# Fitting a nanobody to a winged helix-turn-helix domain

A lysine on one of the target's loops stood out at this site, held by the nanobody between a tyrosine and two tryptophans. The target was a winged helix-turn-helix domain-containing protein from Anaerolineae, possibly just one domain of it. All structures and binding effects here came from prediction, with no laboratory testing.

Target sequence: MNNEQSHSATPLRLIDRDLYLNGSEQPIRLRPLETRLLTTLLRYSNQTVSRATLMREVWQTDFLDDTRTLDVHIHWLRQKIEEDPNRPRRLVTIKGVGYCLVLDGQRRKGNR

Starting nanobody: EVQLVESGGGLVQAGGSLRLSCVASGIDISGHPMAWYRQPPGNERDWVATILYDTPNYADSVKGRFTVSRDNAKNTLYLQMNSLEPEDTATYYCWDAYDEIWGQGTLVTVSS

Predicted complex (target, then binder):
Amino acid sequence: MNNEQSHSATPLRLIDRDLYLNGSEQPIRLRPLETRLLTTLLRYSNQTVSRATLMREVWQTDFLDDTRTLDVHIHWLRQKIEEDPNRPRRLVTIKGVGYCLVLDGQRRKGNR
Amino acid sequence: EVQLVESGGGLVQAGGSLRLSCVASGIDISGHPMAWYRQPPGNERDWVATILYDTPNYADSVKGRFTVSRDNAKNTLYLQMNSLEPEDTATYYCWDAYDEIWGQGTLVTVSS
Repeated sequence: MNNEQSHSATPLRLIDRDLYLNGSEQPIRLRPLETRLLTTLLRYSNQTVSRATLMREVWQTDFLDDTRTLDVHIHWLRQKIEEDPNRPRRLVTIKGVGYCLVLDGQRRKGNR
Repeated sequence: EVQLVESGGGLVQAGGSLRLSCVASGIDISGHPMAWYRQPPGNERDWVATILYDTPNYADSVKGRFTVSRDNAKNTLYLQMNSLEPEDTATYYCWDAYDEIWGQGTLVTVSS
């Protein structure tokens, strides 16, 4: 078992379906689709991911007429990971496109 | 008063280049997810590019031709536009994803 929080500024870790926030040892158990969504967002962390990409990778569909399930799962994730879900700072909407999961304010030590 | 002010737009021939700037005042945009949007005449506002830290993402229509960047010391976001096409004609807007603030826009006209 490796230290998945290598620095104090790494606020969340997902192991299987267990979400660890802010170095807490008490996980939040995620539902299967919440887990897939967060896993996908983590792979694209700090990048904008389109609604189409999220629907394809999480819900395995190219049919985009109904993306309400994505919006509901984003809402549920925000309730679990945001200090204020109405002013998200970790899971940010990119208007007209999709979402961005913001991780760690510093990408490289000593650069800024 | 918080403002985003775009500049650098103008008339340019197809195949040409233009560099847009977005200067922020009243807020520090360091660490904010920032984006460029454009509104072609008579159309809705479309996403062009996002940058978070040093990680950019682009709409497919501009990949390889446009480069988004930022200079945090100048509190400024840039869009370098190369190989311009008439379809790039639009008002270009800067957007701050955290504060949900738009700039006033700068017009780019690409003539054939």

Numbering runs sequentially along each chain, without an antibody scheme. That lysine, target Lys95, lay against binder Tyr37, Trp95 and Trp102. The binder's CDR2 loop faced target Asn46 to Thr48 and Val102, while Tyr98 in CDR3 met target Arg89 and Val92.

## CDR1 and the CDR2 face

Trial 1 changed binder glycine 31 to aspartate and histidine 32 to isoleucine, both in CDR1 and neither in steady contact with the target. As a result, predicted affinity increased, and this became the best design so far. Asp31 only grazed target Val102 and Ile32 made no lasting contact, but binder Pro33 now rested on Val102. The loop may have settled differently, though neither replacement could be credited alone.

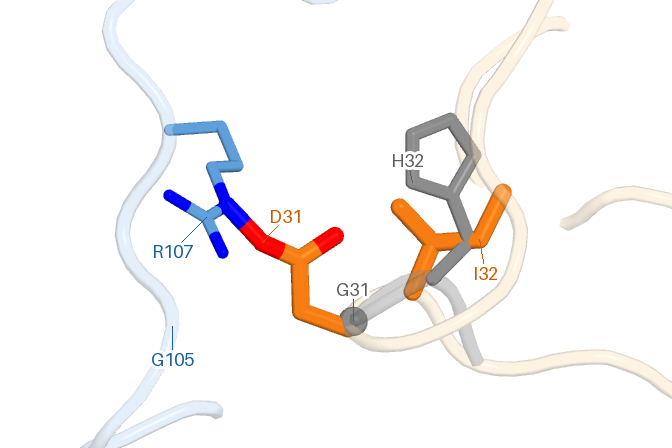
Glycine 31 to aspartate and histidine 32 to isoleucine near target Gly105 and Arg107, with the old binder overlaid on the new pose, old side chains gray, new ones orange and target residues blue. Each close-up shows one of several predicted models, with close polar atoms joined by dashes; some don't hold up in repeat predictions, and the text doesn't count them.

Trial 2 changed leucine 52 to glutamine and asparagine 57 to methionine. Leu52 had packed on target Asn46 and Val102, while Asn57 had touched target Gln47 and Thr48 and hydrogen-bonded to the Thr48 backbone. The variant was predicted to perform far worse than the best design so far. Gln52 bonded to Asn46 but left Val102, and Met57 touched Thr48 without the backbone bond. Binder Trp47 and Thr50 also lost their hold on Thr48, so a loosened grip there was a plausible cause.

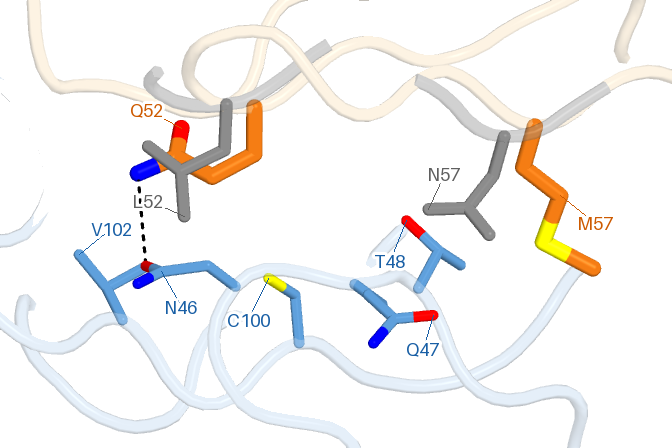
Leucine 52 to glutamine and asparagine 57 to methionine beside target Asn46, Thr48 and Val102.

Trial 3 revisited those contacts with leucine 52 to valine and asparagine 57 to serine. With these in place, the target was engaged better in the model, and both were carried forward. Val52 kept target Asn46 and Val102, and Ser57 kept the Thr48 backbone bond. Binder Tyr53 gained contact with target Arg107, and binder Thr55 moved from target Gln47 to Asn46. Smaller side chains of similar chemistry probably let CDR2 sit more comfortably. In this design, binder Asp31 also formed a salt bridge with Arg107.

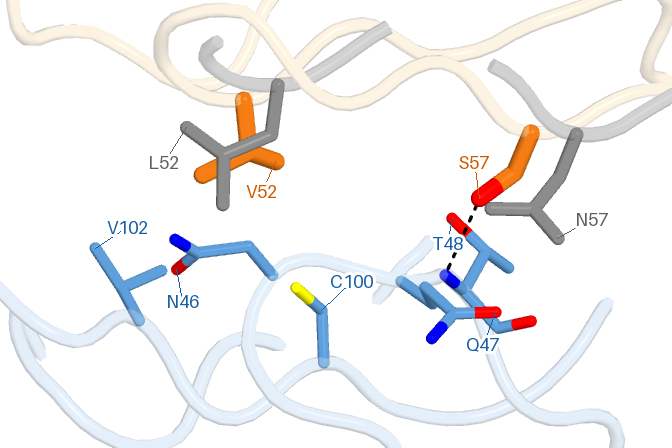
Leucine 52 to valine and asparagine 57 to serine beside target Asn46, Thr48 and Val102.

## The stretch from target Val102 to Arg107

Trial 4 changed serine 30 to asparagine and tyrosine 53 to tryptophan. Ser30 had brushed target Arg107, whereas Tyr53 had lain across target Val102, Leu103, Asp104 and Arg107. The resulting binder was predicted to grip about as firmly as the best design so far, which was kept. Trp53 bonded to the Leu103 backbone and packed on target Gln106, Asn30 skimmed target Asn111 and Arg112, and the Asp31 salt bridge disappeared. Another aromatic ring apparently found alternative contacts of similar value.

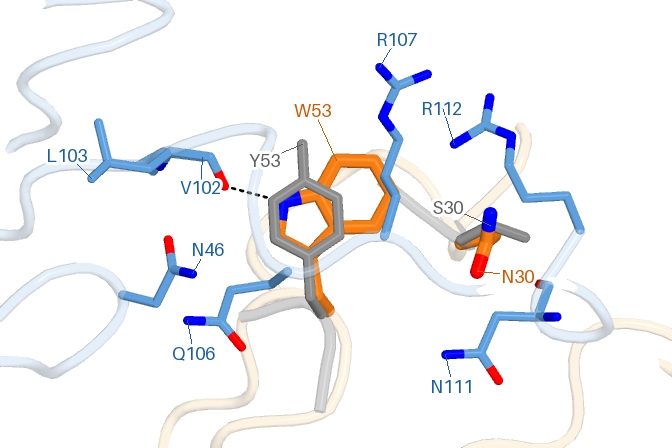
Tyrosine 53 to tryptophan and serine 30 to asparagine, with target Leu103, Gln106, Asn111 and Arg112.

Trial 5 changed valine 52, which touched target Asn46 and Val102, to leucine, and the broadly packed tyrosine 53 to aspartate. The pair rendered the binder less potent in the prediction. Leu52 made the same contacts as valine, but Asp53 held nothing steadily and the Asp31 salt bridge was lost. Removing the ring and putting negative charge near target Asp104 likely hurt, although undoing the valine replacement may have contributed.

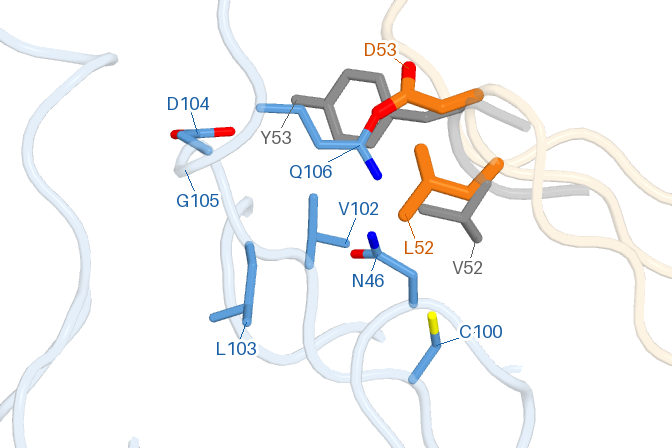
Tyrosine 53 to aspartate and valine 52 to leucine near target Asn46, Val102 and Asp104.

## CDR2 around target Asn46 and Thr48

Trial 6 changed aspartate 54, which rested on target Asn111, to tyrosine, and serine 57, bonded to the target Thr48 backbone, to alanine. Predicted affinity showed a decline from the best design so far. Tyr54 just reached target Arg107, and Ala57 hardly met Thr48. Alanine lacks serine's hydroxyl, so the missing hydrogen bond was the likelier explanation.

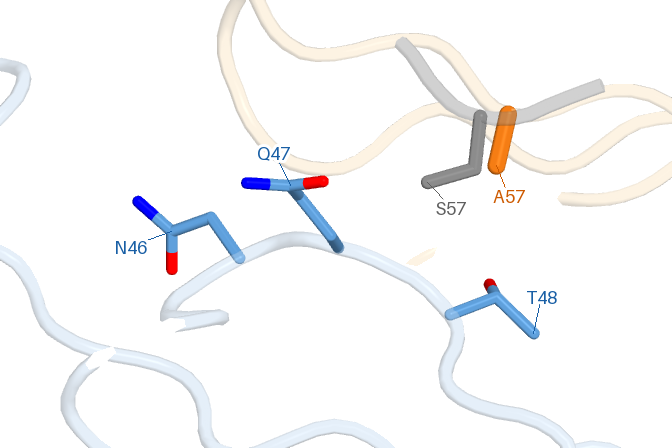
Serine 57 to alanine beside target Asn46, Gln47 and Thr48.

Trial 7 changed threonine 50 to tyrosine and aspartate 54 to glutamate. Thr50 had hydrogen-bonded to target Thr48, and Asp54 had touched target Asn111. Predicted affinity fell sharply. Tyr50 packed on target Ile94 and Cys100, Glu54 found no steady partner, and the pose shifted. Binder Ser57 no longer packed on Thr48, and Asp31 and Tyr53 both left target Arg107. The bulky ring probably displaced the binder where a small hydroxyl side chain had fitted.

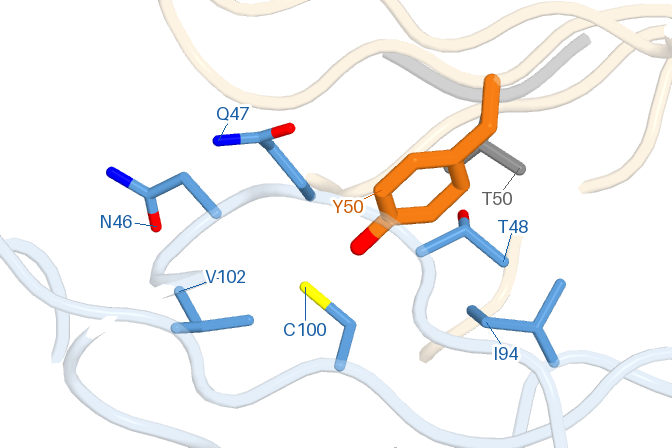
Threonine 50 to tyrosine among target Thr48, Ile94 and Cys100.

Trial 8 changed proline 33, by now only grazing target Val102, to valine, and threonine 55, which packed on target Asn46, to asparagine. Against the target, this variant was modelled as worse than the best design so far. Val33 reached target Val92 and Asn55 stayed on Asn46. CDR3 gained contacts with target Arg87, but binder Tyr98 traded its bond to the target Arg89 backbone for another bond to that residue, and Asp31 and Tyr53 left Arg107. Losing the rigid proline may have redistributed the contacts unfavorably.

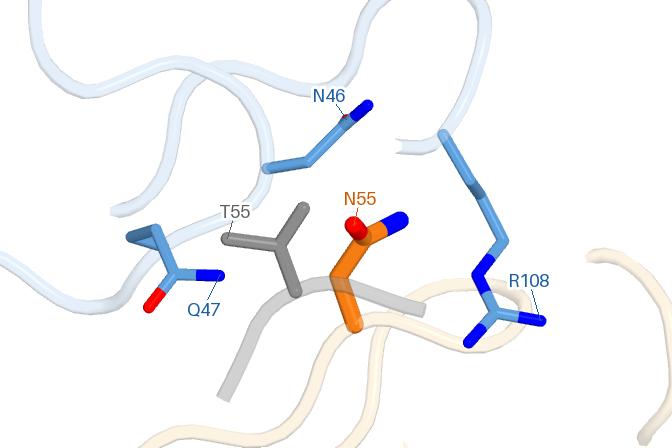
Threonine 55 to asparagine near target Asn46, Gln47 and Arg108.

## Target Asp104, Arg107 and the facing loops

Trial 9 changed valine 52 to phenylalanine and tyrosine 53 to arginine, the pair covering target Asn46, Val102 to Asp104, and Arg107. With both in place, predicted engagement was far worse than for the best design so far. Phe52 retained valine's partners and Arg53 formed a salt bridge with Asp104, but the tyrosine's packing and the Asp31 salt bridge were gone. An exposed charge pair probably could not replace a broad ring contact, and phenylalanine may have been too large.

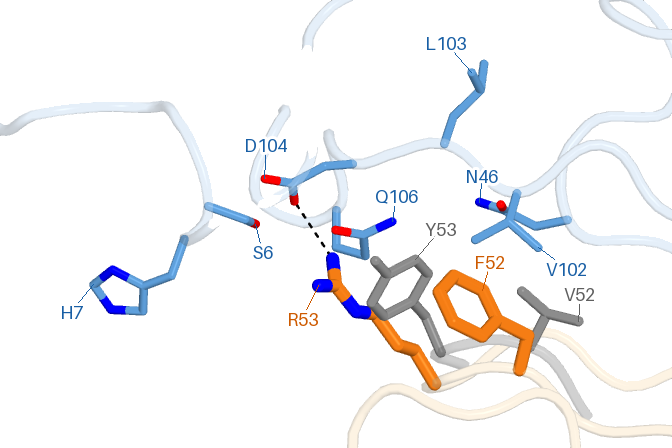
Tyrosine 53 to arginine and valine 52 to phenylalanine with target Asn46, Val102 and Asp104.

Trial 10 changed serine 30 to alanine and aspartate 31 to glutamate, the former having brushed target Arg107 and the latter having paired with it. This yielded a binder expected to grip about as firmly as the best design so far. Ala30 still brushed Arg107 and Glu31 kept the salt bridge, suggesting room for a longer acid.

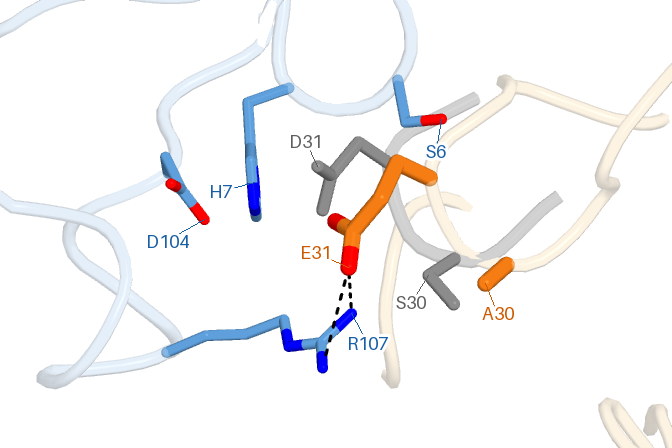
Aspartate 31 to glutamate and serine 30 to alanine near target Asp104 and Arg107.

Trial 11 changed serine 30 to asparagine and aspartate 54 to glycine, at the contacts with target Arg107 and Asn111 respectively. The binder came out about equally potent in the model. Neither new residue touched the target steadily, and the Asp31 salt bridge lapsed. Asp54 therefore seemed dispensable, which pointed toward positions 57 and 50 as the causes in trials 6 and 7.

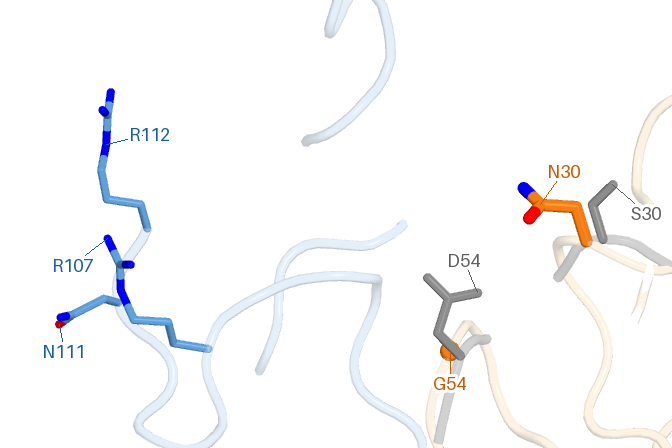
Aspartate 54 to glycine and serine 30 to asparagine with target Arg107, Asn111 and Arg112.

## Position 57 and the rims of CDR1 and CDR3

Trial 12 changed serine 57, on target Thr48, to threonine, and glutamate 100, a CDR3 residue without steady contact, to glutamine. Predicted affinity showed no real departure from the best design so far. Thr57 preserved the backbone bond and packing, as a hydroxyl side chain could, and Gln100 remained free. Binder Asp99 gained salt bridges with target Arg87 and Arg89, to no evident benefit.

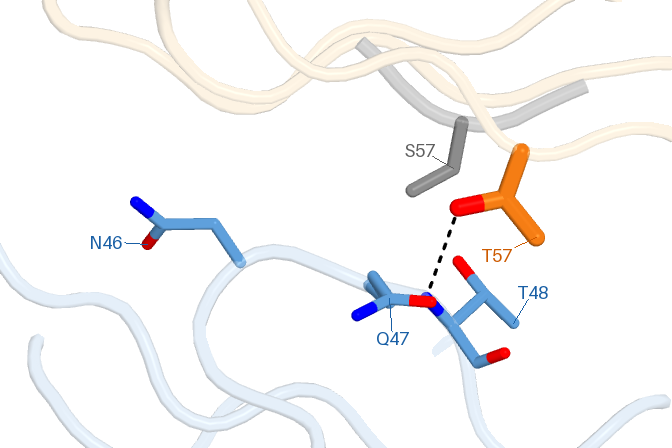
Serine 57 to threonine beside target Asn46, Gln47 and Thr48.

Trial 13 changed aspartate 31, paired with target Arg107, to asparagine, and aspartate 99, lightly touching target Arg87 and Arg89, to phenylalanine. Computed affinity held. Asn31 made no steady contact and Phe99 just skimmed Arg89. Binder Tyr53 left Arg107, while binder Ala97 gained target Val92. Neither acid appeared essential, perhaps because water competes well for exposed charges.

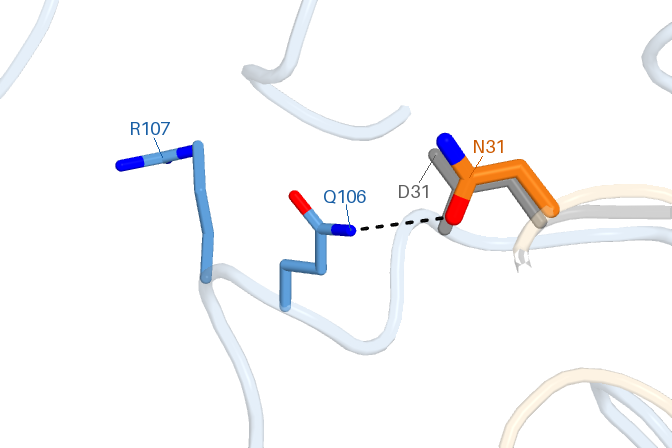
Aspartate 31 to asparagine near target Gln106 and Arg107.

Trial 14 changed aspartate 28, which had no lasting contact, to threonine, and serine 30, at the fringe of target Arg107, to alanine. The variant was predicted to perform on par with the best design so far. Neither new residue held the target, and the Asp31 salt bridge dropped out, again suggesting that this rim contributed little.

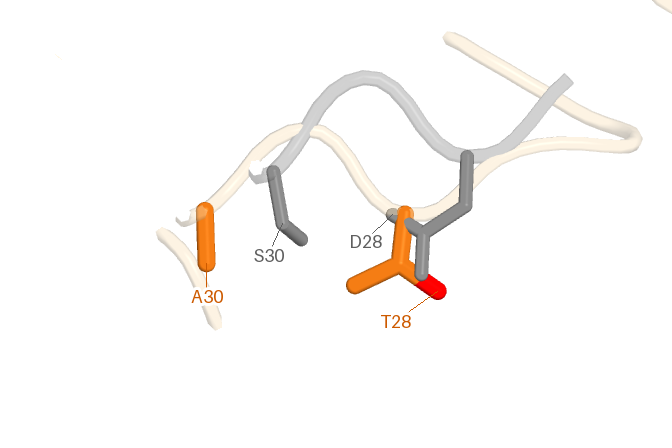
Serine 30 to alanine and aspartate 28 to threonine, with no target residue close enough to draw.

Trial 15 combined aspartate 28 to threonine with glutamate 100 to glutamine, both at positions lacking steady contact. The modelled complex was engaged about as well as with the best design so far. Both residues stayed clear of the target. Binder Tyr98 added a backbone hydrogen bond and Asp99 a salt bridge to target Arg89, but these apparently added little.

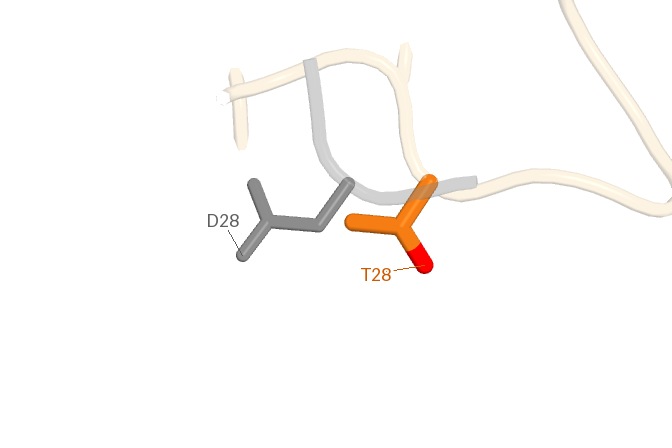
Aspartate 28 to threonine, with no target residue near enough to show.

Trial 16 returned isoleucine 32, which touched nothing steadily, to histidine, and changed serine 57, on target Thr48, to threonine. The predicted grip was about as firm as that of the best design so far. Thr57 again kept serine's contacts, His32 made none, and the Asp31 salt bridge was lost. Isoleucine thus seemed unnecessary in this background.

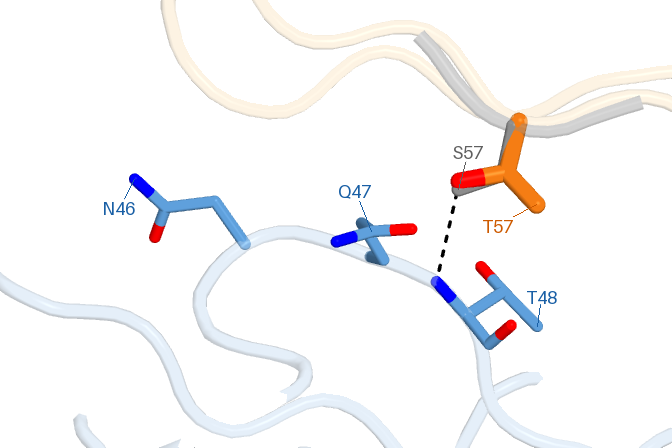
Serine 57 to threonine next to target Asn46, Gln47 and Thr48.

Trial 17 changed aspartate 54, on target Asn111, to asparagine, and serine 57, on target Thr48, to aspartate. These rendered the binder less potent in the prediction. Asn54 had no steady partner, Asp57 kept the backbone bond without the packing, and binder Tyr53 left target Arg107. Since glycine had been tolerated at 54, the likelier cost was the charge at 57, as a carboxylate is expensive to take out of water.

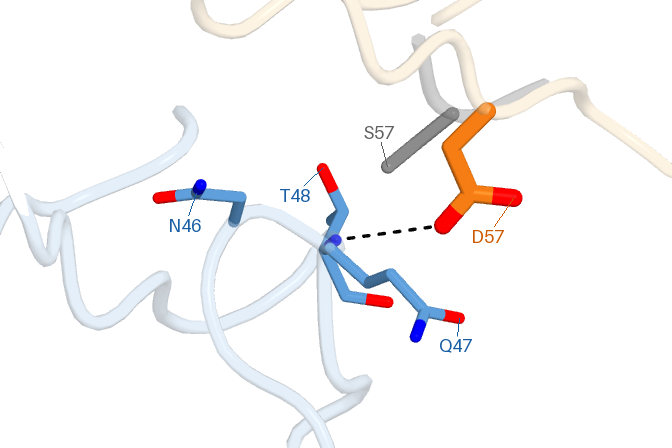
Serine 57 to aspartate beside target Asn46, Gln47 and Thr48.

Trial 18 changed aspartate 31, the partner of target Arg107, to glutamate, and the noncontacting isoleucine 32 to histidine. Predicted affinity was essentially level with the best design so far. Neither residue made steady contact, although Glu31 had reached Arg107 in trial 10. The salt bridge again looked optional.

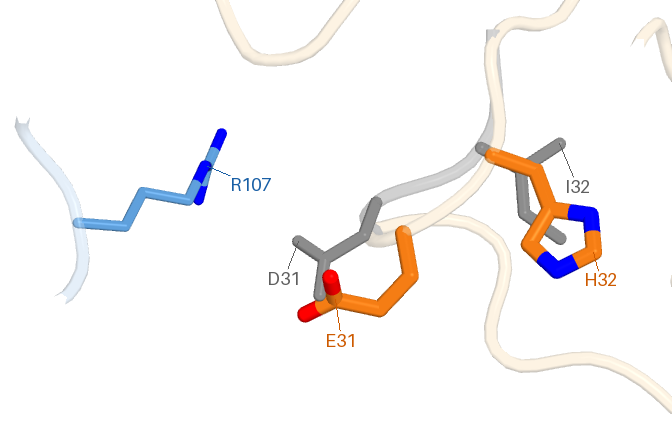
Aspartate 31 to glutamate and isoleucine 32 to histidine near target Arg107.

## The whole interface

The overall best was the trial 3 design, carrying glycine 31 to aspartate, histidine 32 to isoleucine, leucine 52 to valine and asparagine 57 to serine. It was predicted to bind far better than the start, with a confidently modelled interface.

Final nanobody: EVQLVESGGGLVQAGGSLRLSCVASGIDISDIPMAWYRQPPGNERDWVATIVYDTPSYADSVKGRFTVSRDNAKNTLYLQMNSLEPEDTATYYCWDAYDEIWGQGTLVTVSS

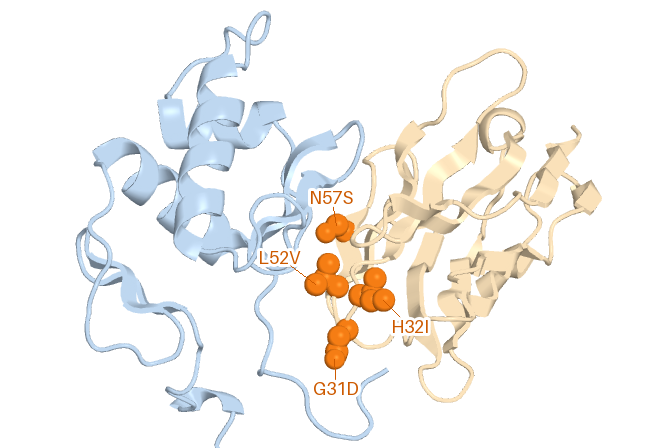
The final complex, with the target pale blue, the binder pale orange and side chains that differ from the start as orange spheres.

Binder Tyr37, Trp95 and Trp102 on target Lys95, Trp47 on target Thr48 and Val97, and Tyr98 on target Arg89 and Val92 persisted from the start. None was replaced, so their individual importance went untested.

Because replacements came in pairs, the preferences are inferences. Around target Thr48, the predictions favored small, neutral hydrogen-bonding side chains: threonine at binder position 50 and serine or threonine at 57. Against target Asn46 and Val102 they favored a compact hydrophobe at 52, with an aromatic ring at 53 along the neighboring stretch. Binder positions 28, 30 to 32, 54, 99 and 100 looked permissive, and salt bridges at the rim came and went with little predicted effect.

The predictions favored keeping Pro33 and Thr55, and avoiding bulk at 50, glutamine or phenylalanine at 52, charge in place of the ring at 53, and any side chain at 57 that gives up either the hydrogen bond or the packing with target Thr48.